A binder for this site on the Cordycipitaceae protein Biogenesis of lysosome-related organelles complex 1 subunit 1 faces a largely polar helical surface. Amide, hydroxyl and charged side chains, all readily solvated by water, are interspersed with a few aromatic rings and leucines, and any polar group that becomes buried needs a new partner. The binder examined here is a nanobody, and both chains are numbered sequentially rather than by an antibody scheme. All structures and binding outcomes described below come from computational prediction, not from measurement.

The target sequence is: MSGKVPPERMAELRRGSKLRQRLQEEIEDATQSVHSTEDNIRYHYQQLSYIQAYEVDPVKRHRDMAYWQSNINQLQAQMTTLQHRLSVAVQDLRDFEEATAEISERAGRDEQT

The starting nanobody is: QWQLVESGGGLVQAGGSLRLSCTASGFPFRLYGVGWYRQTAGNEREWVAFIDLRGNTKYADSVKGRFTISRDNAKNTVYLQMNSLKPEDTAVYYCAAVPNNNPDRPKYWGQGTPVTVSS

In silico complex, binder last:
Amino acid sequence: MSGKVPPERMAELRRGSKLRQRLQEEIEDATQSVHSTEDNIRYHYQQLSYIQAYEVDPVKRHRDMAYWQSNINQLQAQMTTLQHRLSVAVQDLRDFEEATAEISERAGRDEQT
Amino acid sequence: QWQLVESGGGLVQAGGSLRLSCTASGFPFRLYGVGWYRQTAGNEREWVAFIDLRGNTKYADSVKGRFTISRDNAKNTVYLQMNSLKPEDTAVYYCAAVPNNNPDRPKYWGQGTPVTVSS
Repeated sequence: MSGKVPPERMAELRRGSKLRQRLQEEIEDATQSVHSTEDNIRYHYQQLSYIQAYEVDPVKRHRDMAYWQSNINQLQAQMTTLQHRLSVAVQDLRDFEEATAEISERAGRDEQT
Repeated sequence: QWQLVESGGGLVQAGGSLRLSCTASGFPFRLYGVGWYRQTAGNEREWVAFIDLRGNTKYADSVKGRFTISRDNAKNTVYLQMNSLKPEDTAVYYCAAVPNNNPDRPKYWGQGTPVTVSS
């Protein structure tokens, strides 16, 4: 049975495996980036909390809290972009897997007839 | 796409100097700490220097007084000035973005720039 799969079908399967791997890597990269950004947001909130608790000069406290809050806002915008990128990559993998199932189903029907 | 690119490596005589650069694109680099690391063949990467997002610096004992890390947030760039280079400084040098104040946990890496220090 080893020679019954046509060469075009084997090439299609190999291209699909490479595309699946690329999509999986995109999901891993985006997931890691989300986690790293969450860590950085947490660090920034820790700094904000420290200043609120321990900085006694009200002018310096206000200025420093504004600095850290501005950074948090920018990191939250970055998180929105990353979450969108992750959502797109997950949907692309689902679309790929649906298309791959159709190809396998057609190959099975042709073989039975 | 988030990228870090190192440059400035090369061949230098012992006692010489090099300045490495690490430039970021695709993310707000100013909001991260940055570390320099180095690796010789067959060994794990070793931390060299760290600069946090406020400009505070730390150095490994082996490079204190010889290496200086600095950042230019307007250019999304971090520098490593390496003076009084020794043959044992020979390595591939990597920069990494660090999302917290812990250089033991870098997250985003450059591709590296080789440095060779000859006798």

In the starting model, CDR1 lies against target Asn40 and the stretch from Asn71 to Gln78, CDR2 meets target Tyr67 and Trp68, and CDR3 follows the target helix from Ser33 to Tyr43. Each variant is made from, and compared with, the best design so far, called the template.

The first variant combines Phe27His, Leu31Thr and Arg54Ile, and comes out far behind in the prediction. In the template, Leu31 rests against target Asn71 and Leu75 while its backbone hydrogen-bonds to Asn40; Phe27 grazes target Gln78, and Arg54 lies on target Trp68. The variant cannot be placed reliably, and the loss cannot be assigned to any one replacement.

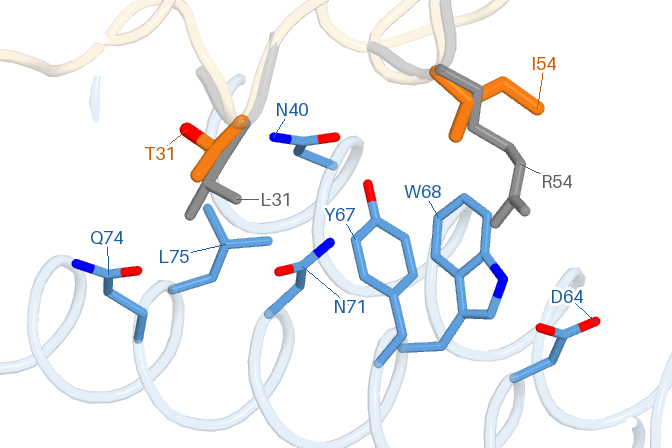
Leu31Thr and Arg54Ile overlaid on the template pose near target Asn40, Trp68, Asn71 and Leu75, with old side chains gray, new ones orange and target residues blue. These views use one predicted model apiece and draw its polar contacts as dashes; the text goes by what most predictions agree on, which may be fewer bonds.

Pro28Asp, Tyr32Ser and Pro99Thr together are computed to be highly unfavorable. Pro28 originally contacts target Gln78, Tyr32 covers target Asn40 and hydrogen-bonds to Gln78, and Pro99 sits against target Ser36 and Asn40. No dependable pose remains, perhaps because small polar side chains replace three rings.

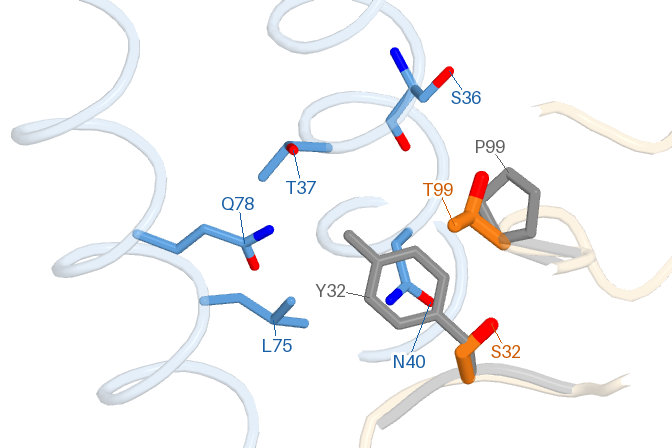
Pro99Thr and Tyr32Ser overlaid on the template pose near target Ser36, Asn40 and Gln78.

Pro28Thr comes out ahead in the prediction and enters the template. Proline packs against target Gln78, whereas threonine only brushes it, so the contacts do not explain the gain. Releasing proline's backbone constraint may let CDR1 settle more comfortably.

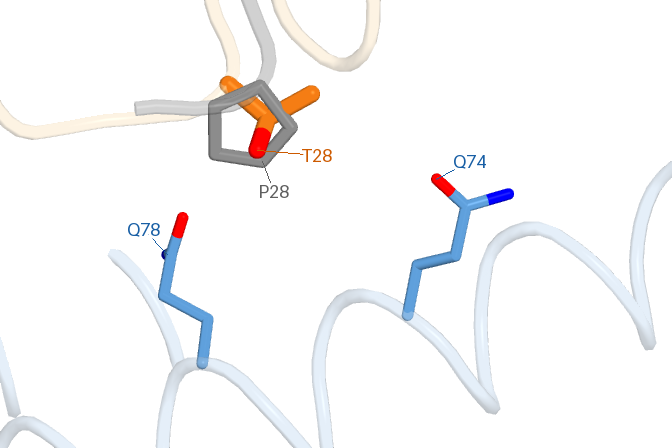
Pro28Thr beside target Gln74 and Gln78.

Tyr32Ser alone is expected to hurt severely. The template's tyrosine packs against target Asn40 and Leu75 and hydrogen-bonds to Gln78, while the variant has no reliable placement. Serine retains a hydroxyl but is probably too small to fill this space between CDR1 and the helices.

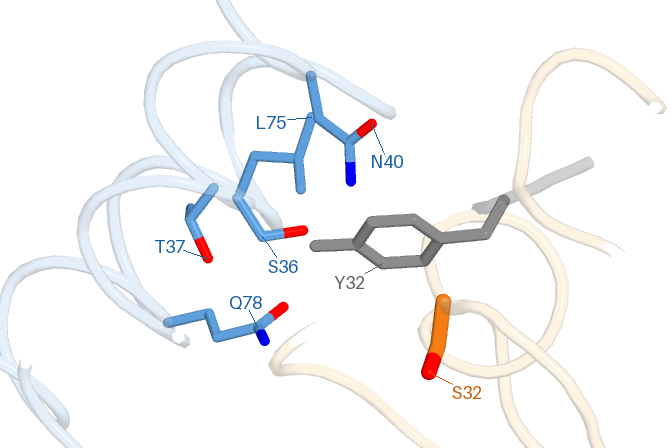
Tyr32Ser with target Asn40, Leu75 and Gln78.

In CDR3, Pro99Tyr falls far behind in the prediction. Proline fits against target Asp39 and Asn40, and with tyrosine the complex becomes uncertain. A large aromatic ring plausibly lacks room so close to the helix.

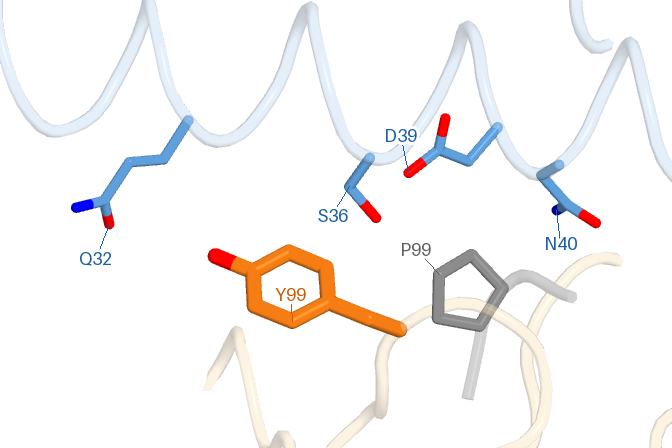
Pro99Tyr with target Ser36, Asp39 and Asn40.

The CDR2 replacement Leu53Phe is computed to be strongly unfavorable. Leucine nestles against target Tyr67 and Trp68, but phenylalanine yields no trustworthy pose. Although aromatic rings often pair well, a rigid, wider side chain may be a poor steric match here.

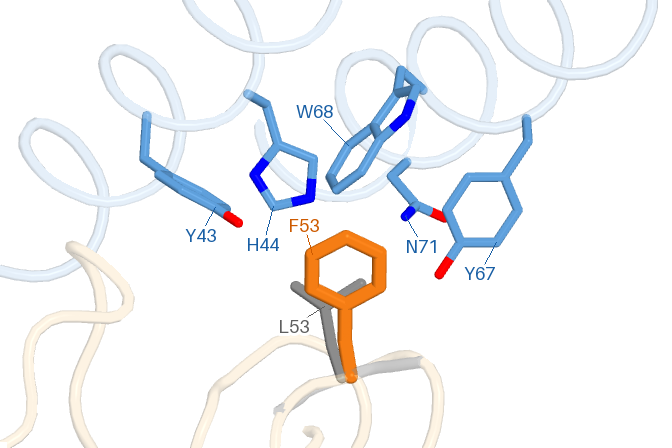
Leu53Phe overlaid on the template pose near target Tyr67 and Trp68.

The variant carrying Leu53Val, Arg54Asp and Tyr108Thr comes out behind in the prediction. Both CDR2 positions keep contact with target Trp68 but lose Tyr67. In CDR3, Tyr108 packs along target Gln32, Ser33 and Ser36 and hydrogen-bonds to Ser33, whereas threonine has no lasting contact. Binder Lys107 gains packing on target Ser36, apparently too little to offset the combined losses.

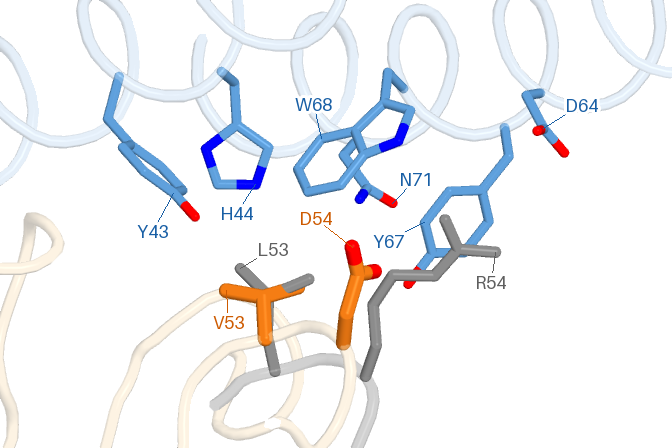
Leu53Val and Arg54Asp with target Asp64, Tyr67 and Trp68.

Phe29Leu, Arg30Ser and Asp104Arg are jointly expected to help, and all three are carried forward. The contacts offer no explanation: Arg30's hydrogen bonds to target Asn71 and Gln74 disappear, binder Leu53 loses target Tyr67, and none of the new residues steadily touches the target. An effect on loop conformation is possible, but no single replacement can be credited.

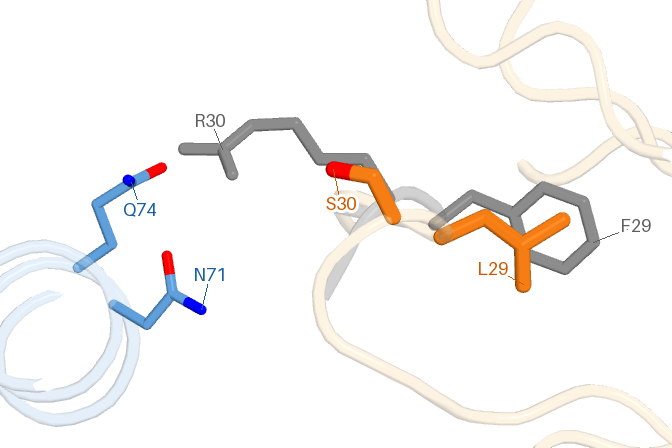
Arg30Ser and Phe29Leu near target Asn71 and Gln74.

Lys107Ser is computed to be favorable and joins the template. This CDR3 position gives up a salt bridge with target Asp39, keeps its backbone hydrogen bond to target Gln32, and gains both packing and a hydrogen bond at target Ser36. A short hydroxyl side chain may suit the helix surface better than lysine, which is costly to immobilize and desolvate.

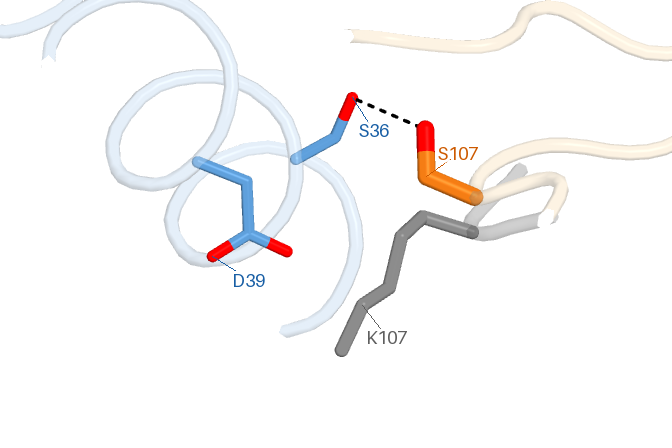
Lys107Ser with target Ser36 and Asp39.

With Leu31Arg, the design drops far behind in the prediction. Leucine lies against target Asn71, Gln74 and Leu75, its backbone bonded to Asn40, and the arginine variant finds no secure pose. Despite its polar neighbors, this position seems to call for a compact hydrocarbon group rather than a long, charged one.

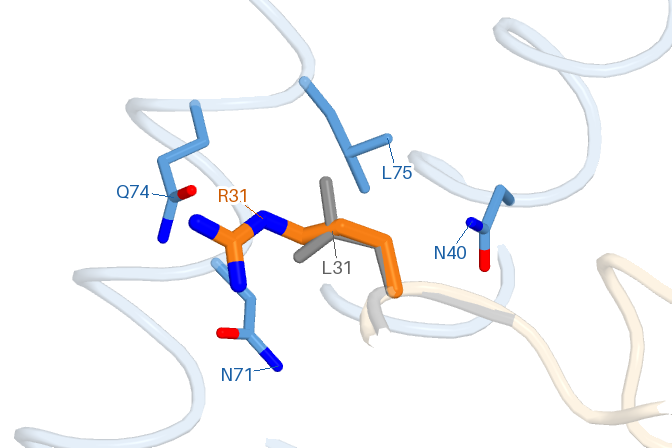
Leu31Arg overlaid on the template pose near target Asn40, Asn71, Gln74 and Leu75.

Leu53Ile comes out about level in the prediction, so leucine stays. Both isomers pack against target Trp68. Set beside the phenylalanine result, this suggests that aliphatic character and moderate size matter more than the position of the branch.

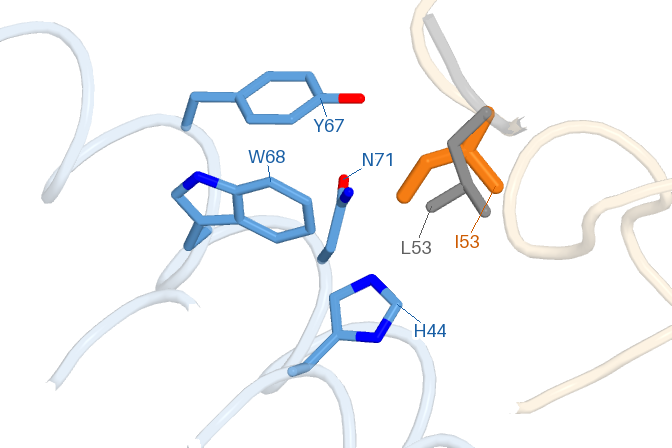
Leu53Ile with target Tyr67 and Trp68.

Tyr32Lys is expected to hurt greatly. Tyrosine's packing on target Asn40 and hydrogen bond to Gln78 give way to a poorly defined complex. Lysine has the length that serine lacks, but it would probably bring a charge into a partly buried space.

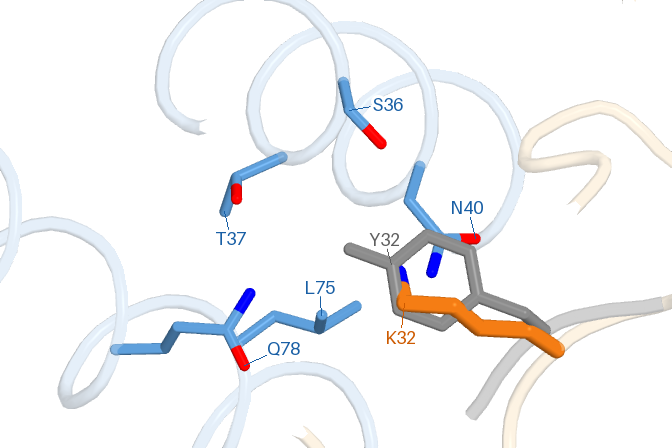
Tyr32Lys overlaid on the template pose near target Asn40, Leu75 and Gln78.

Combining Phe27Trp, Arg54Gly and Asn100Gln is computed to be unfavorable. Position 27 still only grazes target Gln78, glycine forfeits arginine's salt bridge to target Asp64 and packing on Tyr67, and position 100 trades contact with target Tyr43 for a hydrogen bond to the backbone of target Asp39. Elsewhere, binder Tyr32 gains target Leu75, and framework Trp2 loses target Ser36. Which change is responsible remains unresolved.

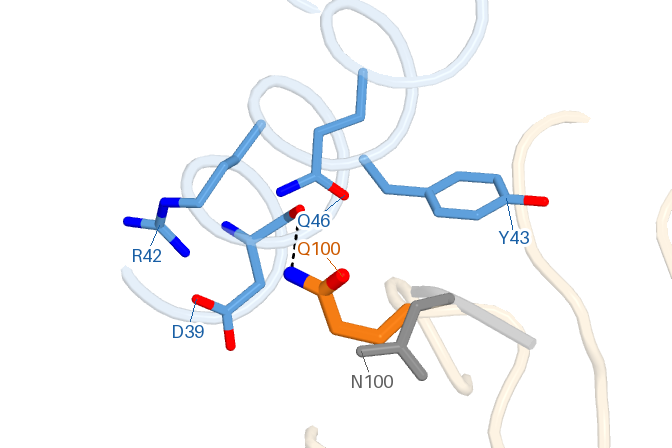
Asn100Gln with target Asp39, Arg42, Tyr43 and Gln46.

Phe27Thr puts the variant far behind in the prediction. Threonine hydrogen-bonds to target Gln78, which phenylalanine scarcely reaches, while binder Tyr32 loses its own bond to that residue and gains contact with target Leu75. The new bond may be poor compensation for hydrophobic bulk that supports CDR1.

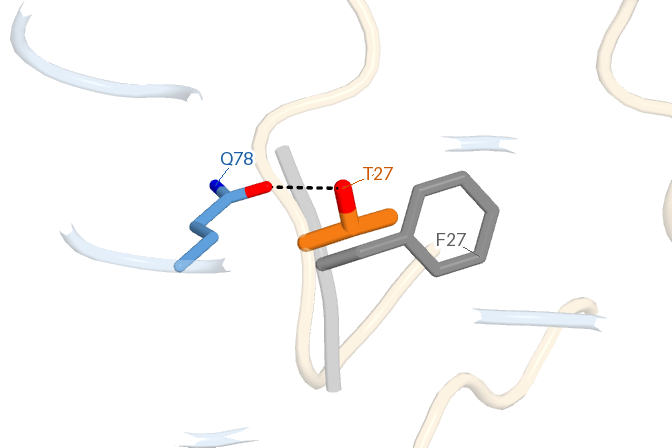
Phe27Thr beside target Gln78.

Phe27Met is computed to be roughly neutral and is not adopted. Methionine makes no persistent target contact, and binder Tyr32 again exchanges target Gln78 for Leu75. That exchange is therefore unlikely to explain the threonine result, which more plausibly reflects a need for a sizeable nonpolar residue within the loop.

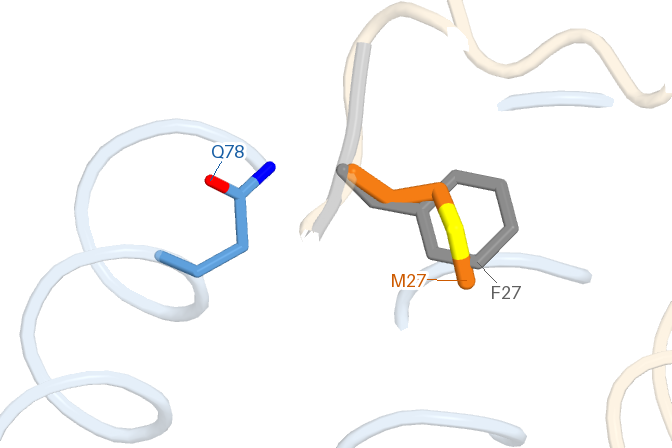
Phe27Met beside target Gln78.

Arg54Ser is expected neither to help nor to hurt, and the template keeps arginine. The salt bridge to target Asp64 and the packing on Tyr67 both vanish without substitutes. These contacts appear to contribute little overall, as is common for solvent-exposed charged side chains.

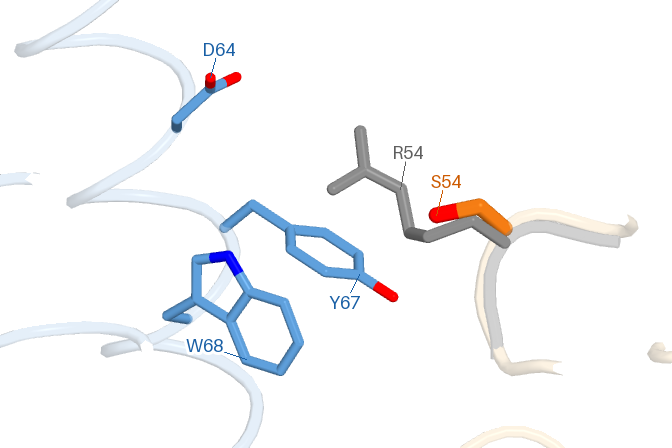
Arg54Ser with target Asp64, Tyr67 and Trp68.

Pro99Val leaves the prediction essentially unchanged, and proline is retained. Valine preserves the packing on target Asp39 and Asn40 and also reaches Tyr43. A compact nonpolar residue thus seems sufficient, even without proline's ring.

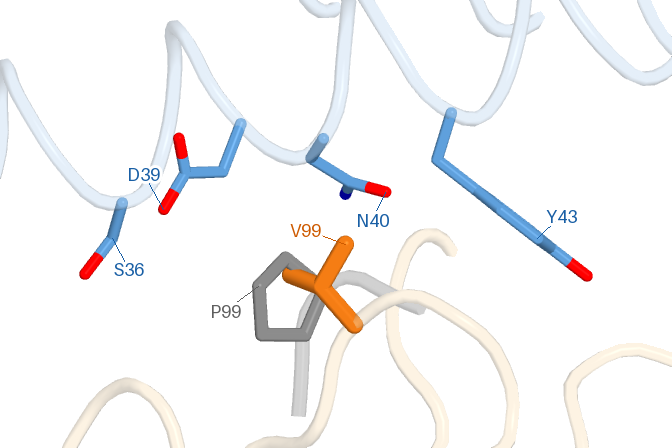
Pro99Val with target Asp39, Asn40 and Tyr43.

For Asn100Asp, the computed outcome is about even, so asparagine remains. Packing against target Tyr43 dwindles to a marginal touch, suggesting that neither this contact nor a neutral side chain is critical here.

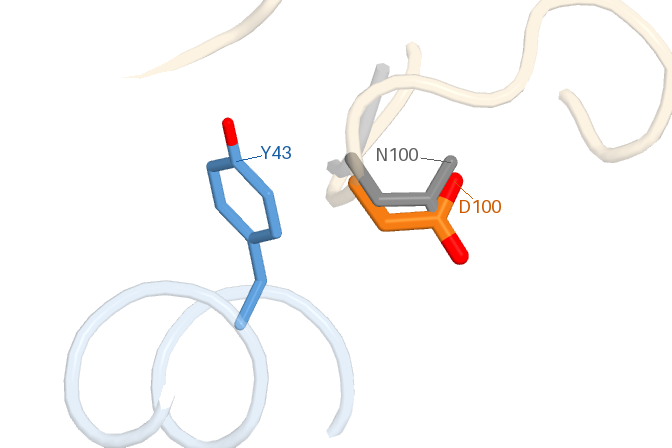
Asn100Asp beside target Tyr43.

Tyr32Ile comes out roughly level in the prediction and is not carried forward. Isoleucine maintains the packing on target Asn40 without the hydrogen bond to Gln78. Given the serine and lysine results, nonpolar bulk appears to be tyrosine's main contribution.

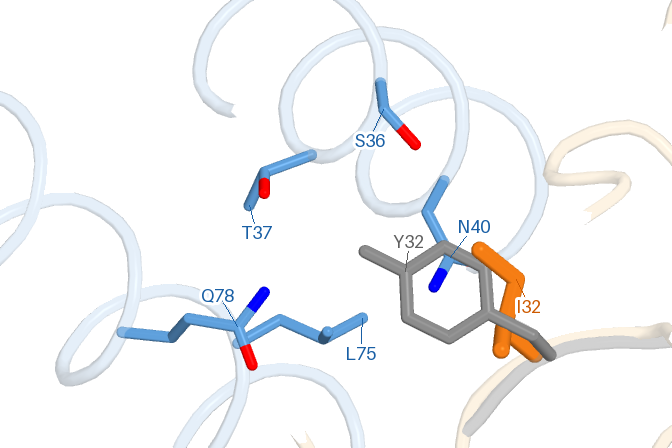
Tyr32Ile with target Asn40, Leu75 and Gln78.

The best design of the series carries Pro28Thr, Phe29Leu, Arg30Ser, Asp104Arg and Lys107Ser. It comes out far ahead of the start in the prediction, although its interface is modelled with only moderate confidence.

Its sequence is: QWQLVESGGGLVQAGGSLRLSCTASGFTLSLYGVGWYRQTAGNEREWVAFIDLRGNTKYADSVKGRFTISRDNAKNTVYLQMNSLKPEDTAVYYCAAVPNNNPRRPSYWGQGTPVTVSS

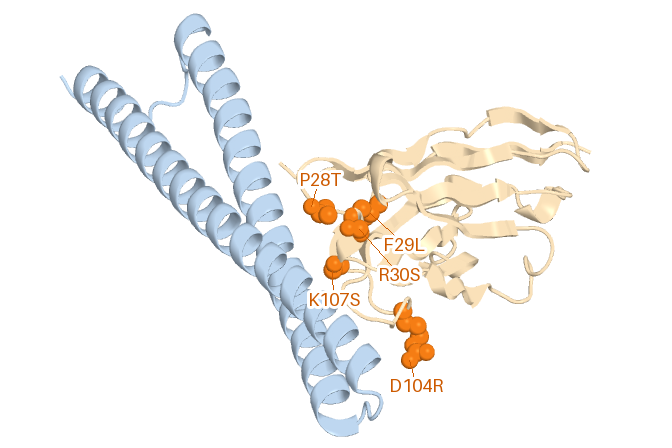
The final complex, with the target pale blue, the binder pale orange and side chains that differ from the start as orange spheres.

The predictions favor a binder that meets this polar target with well-fitted nonpolar side chains. The interface appears to rest on leucine at binder position 31, against target Asn71, Gln74 and Leu75; tyrosine or isoleucine at 32, over target Asn40; leucine or isoleucine at 53, on target Trp68; and proline or valine at 99, beside target Asp39 and Asn40. Serine is preferred to lysine at 107, where it bonds to target Ser36. Binder Trp2 and Tyr108 extend the contact surface, though neither is tested alone. Within CDR1, the predictions favor phenylalanine or methionine at 27 and threonine over proline at 28, while the salt bridge from 54 and the hydrogen bond from 32 seem dispensable. They argue against arginine at 31, small polar or positively charged residues at 32, aromatic rings at 53 or 99, and trading the bulk at 27 for a hydrogen bond.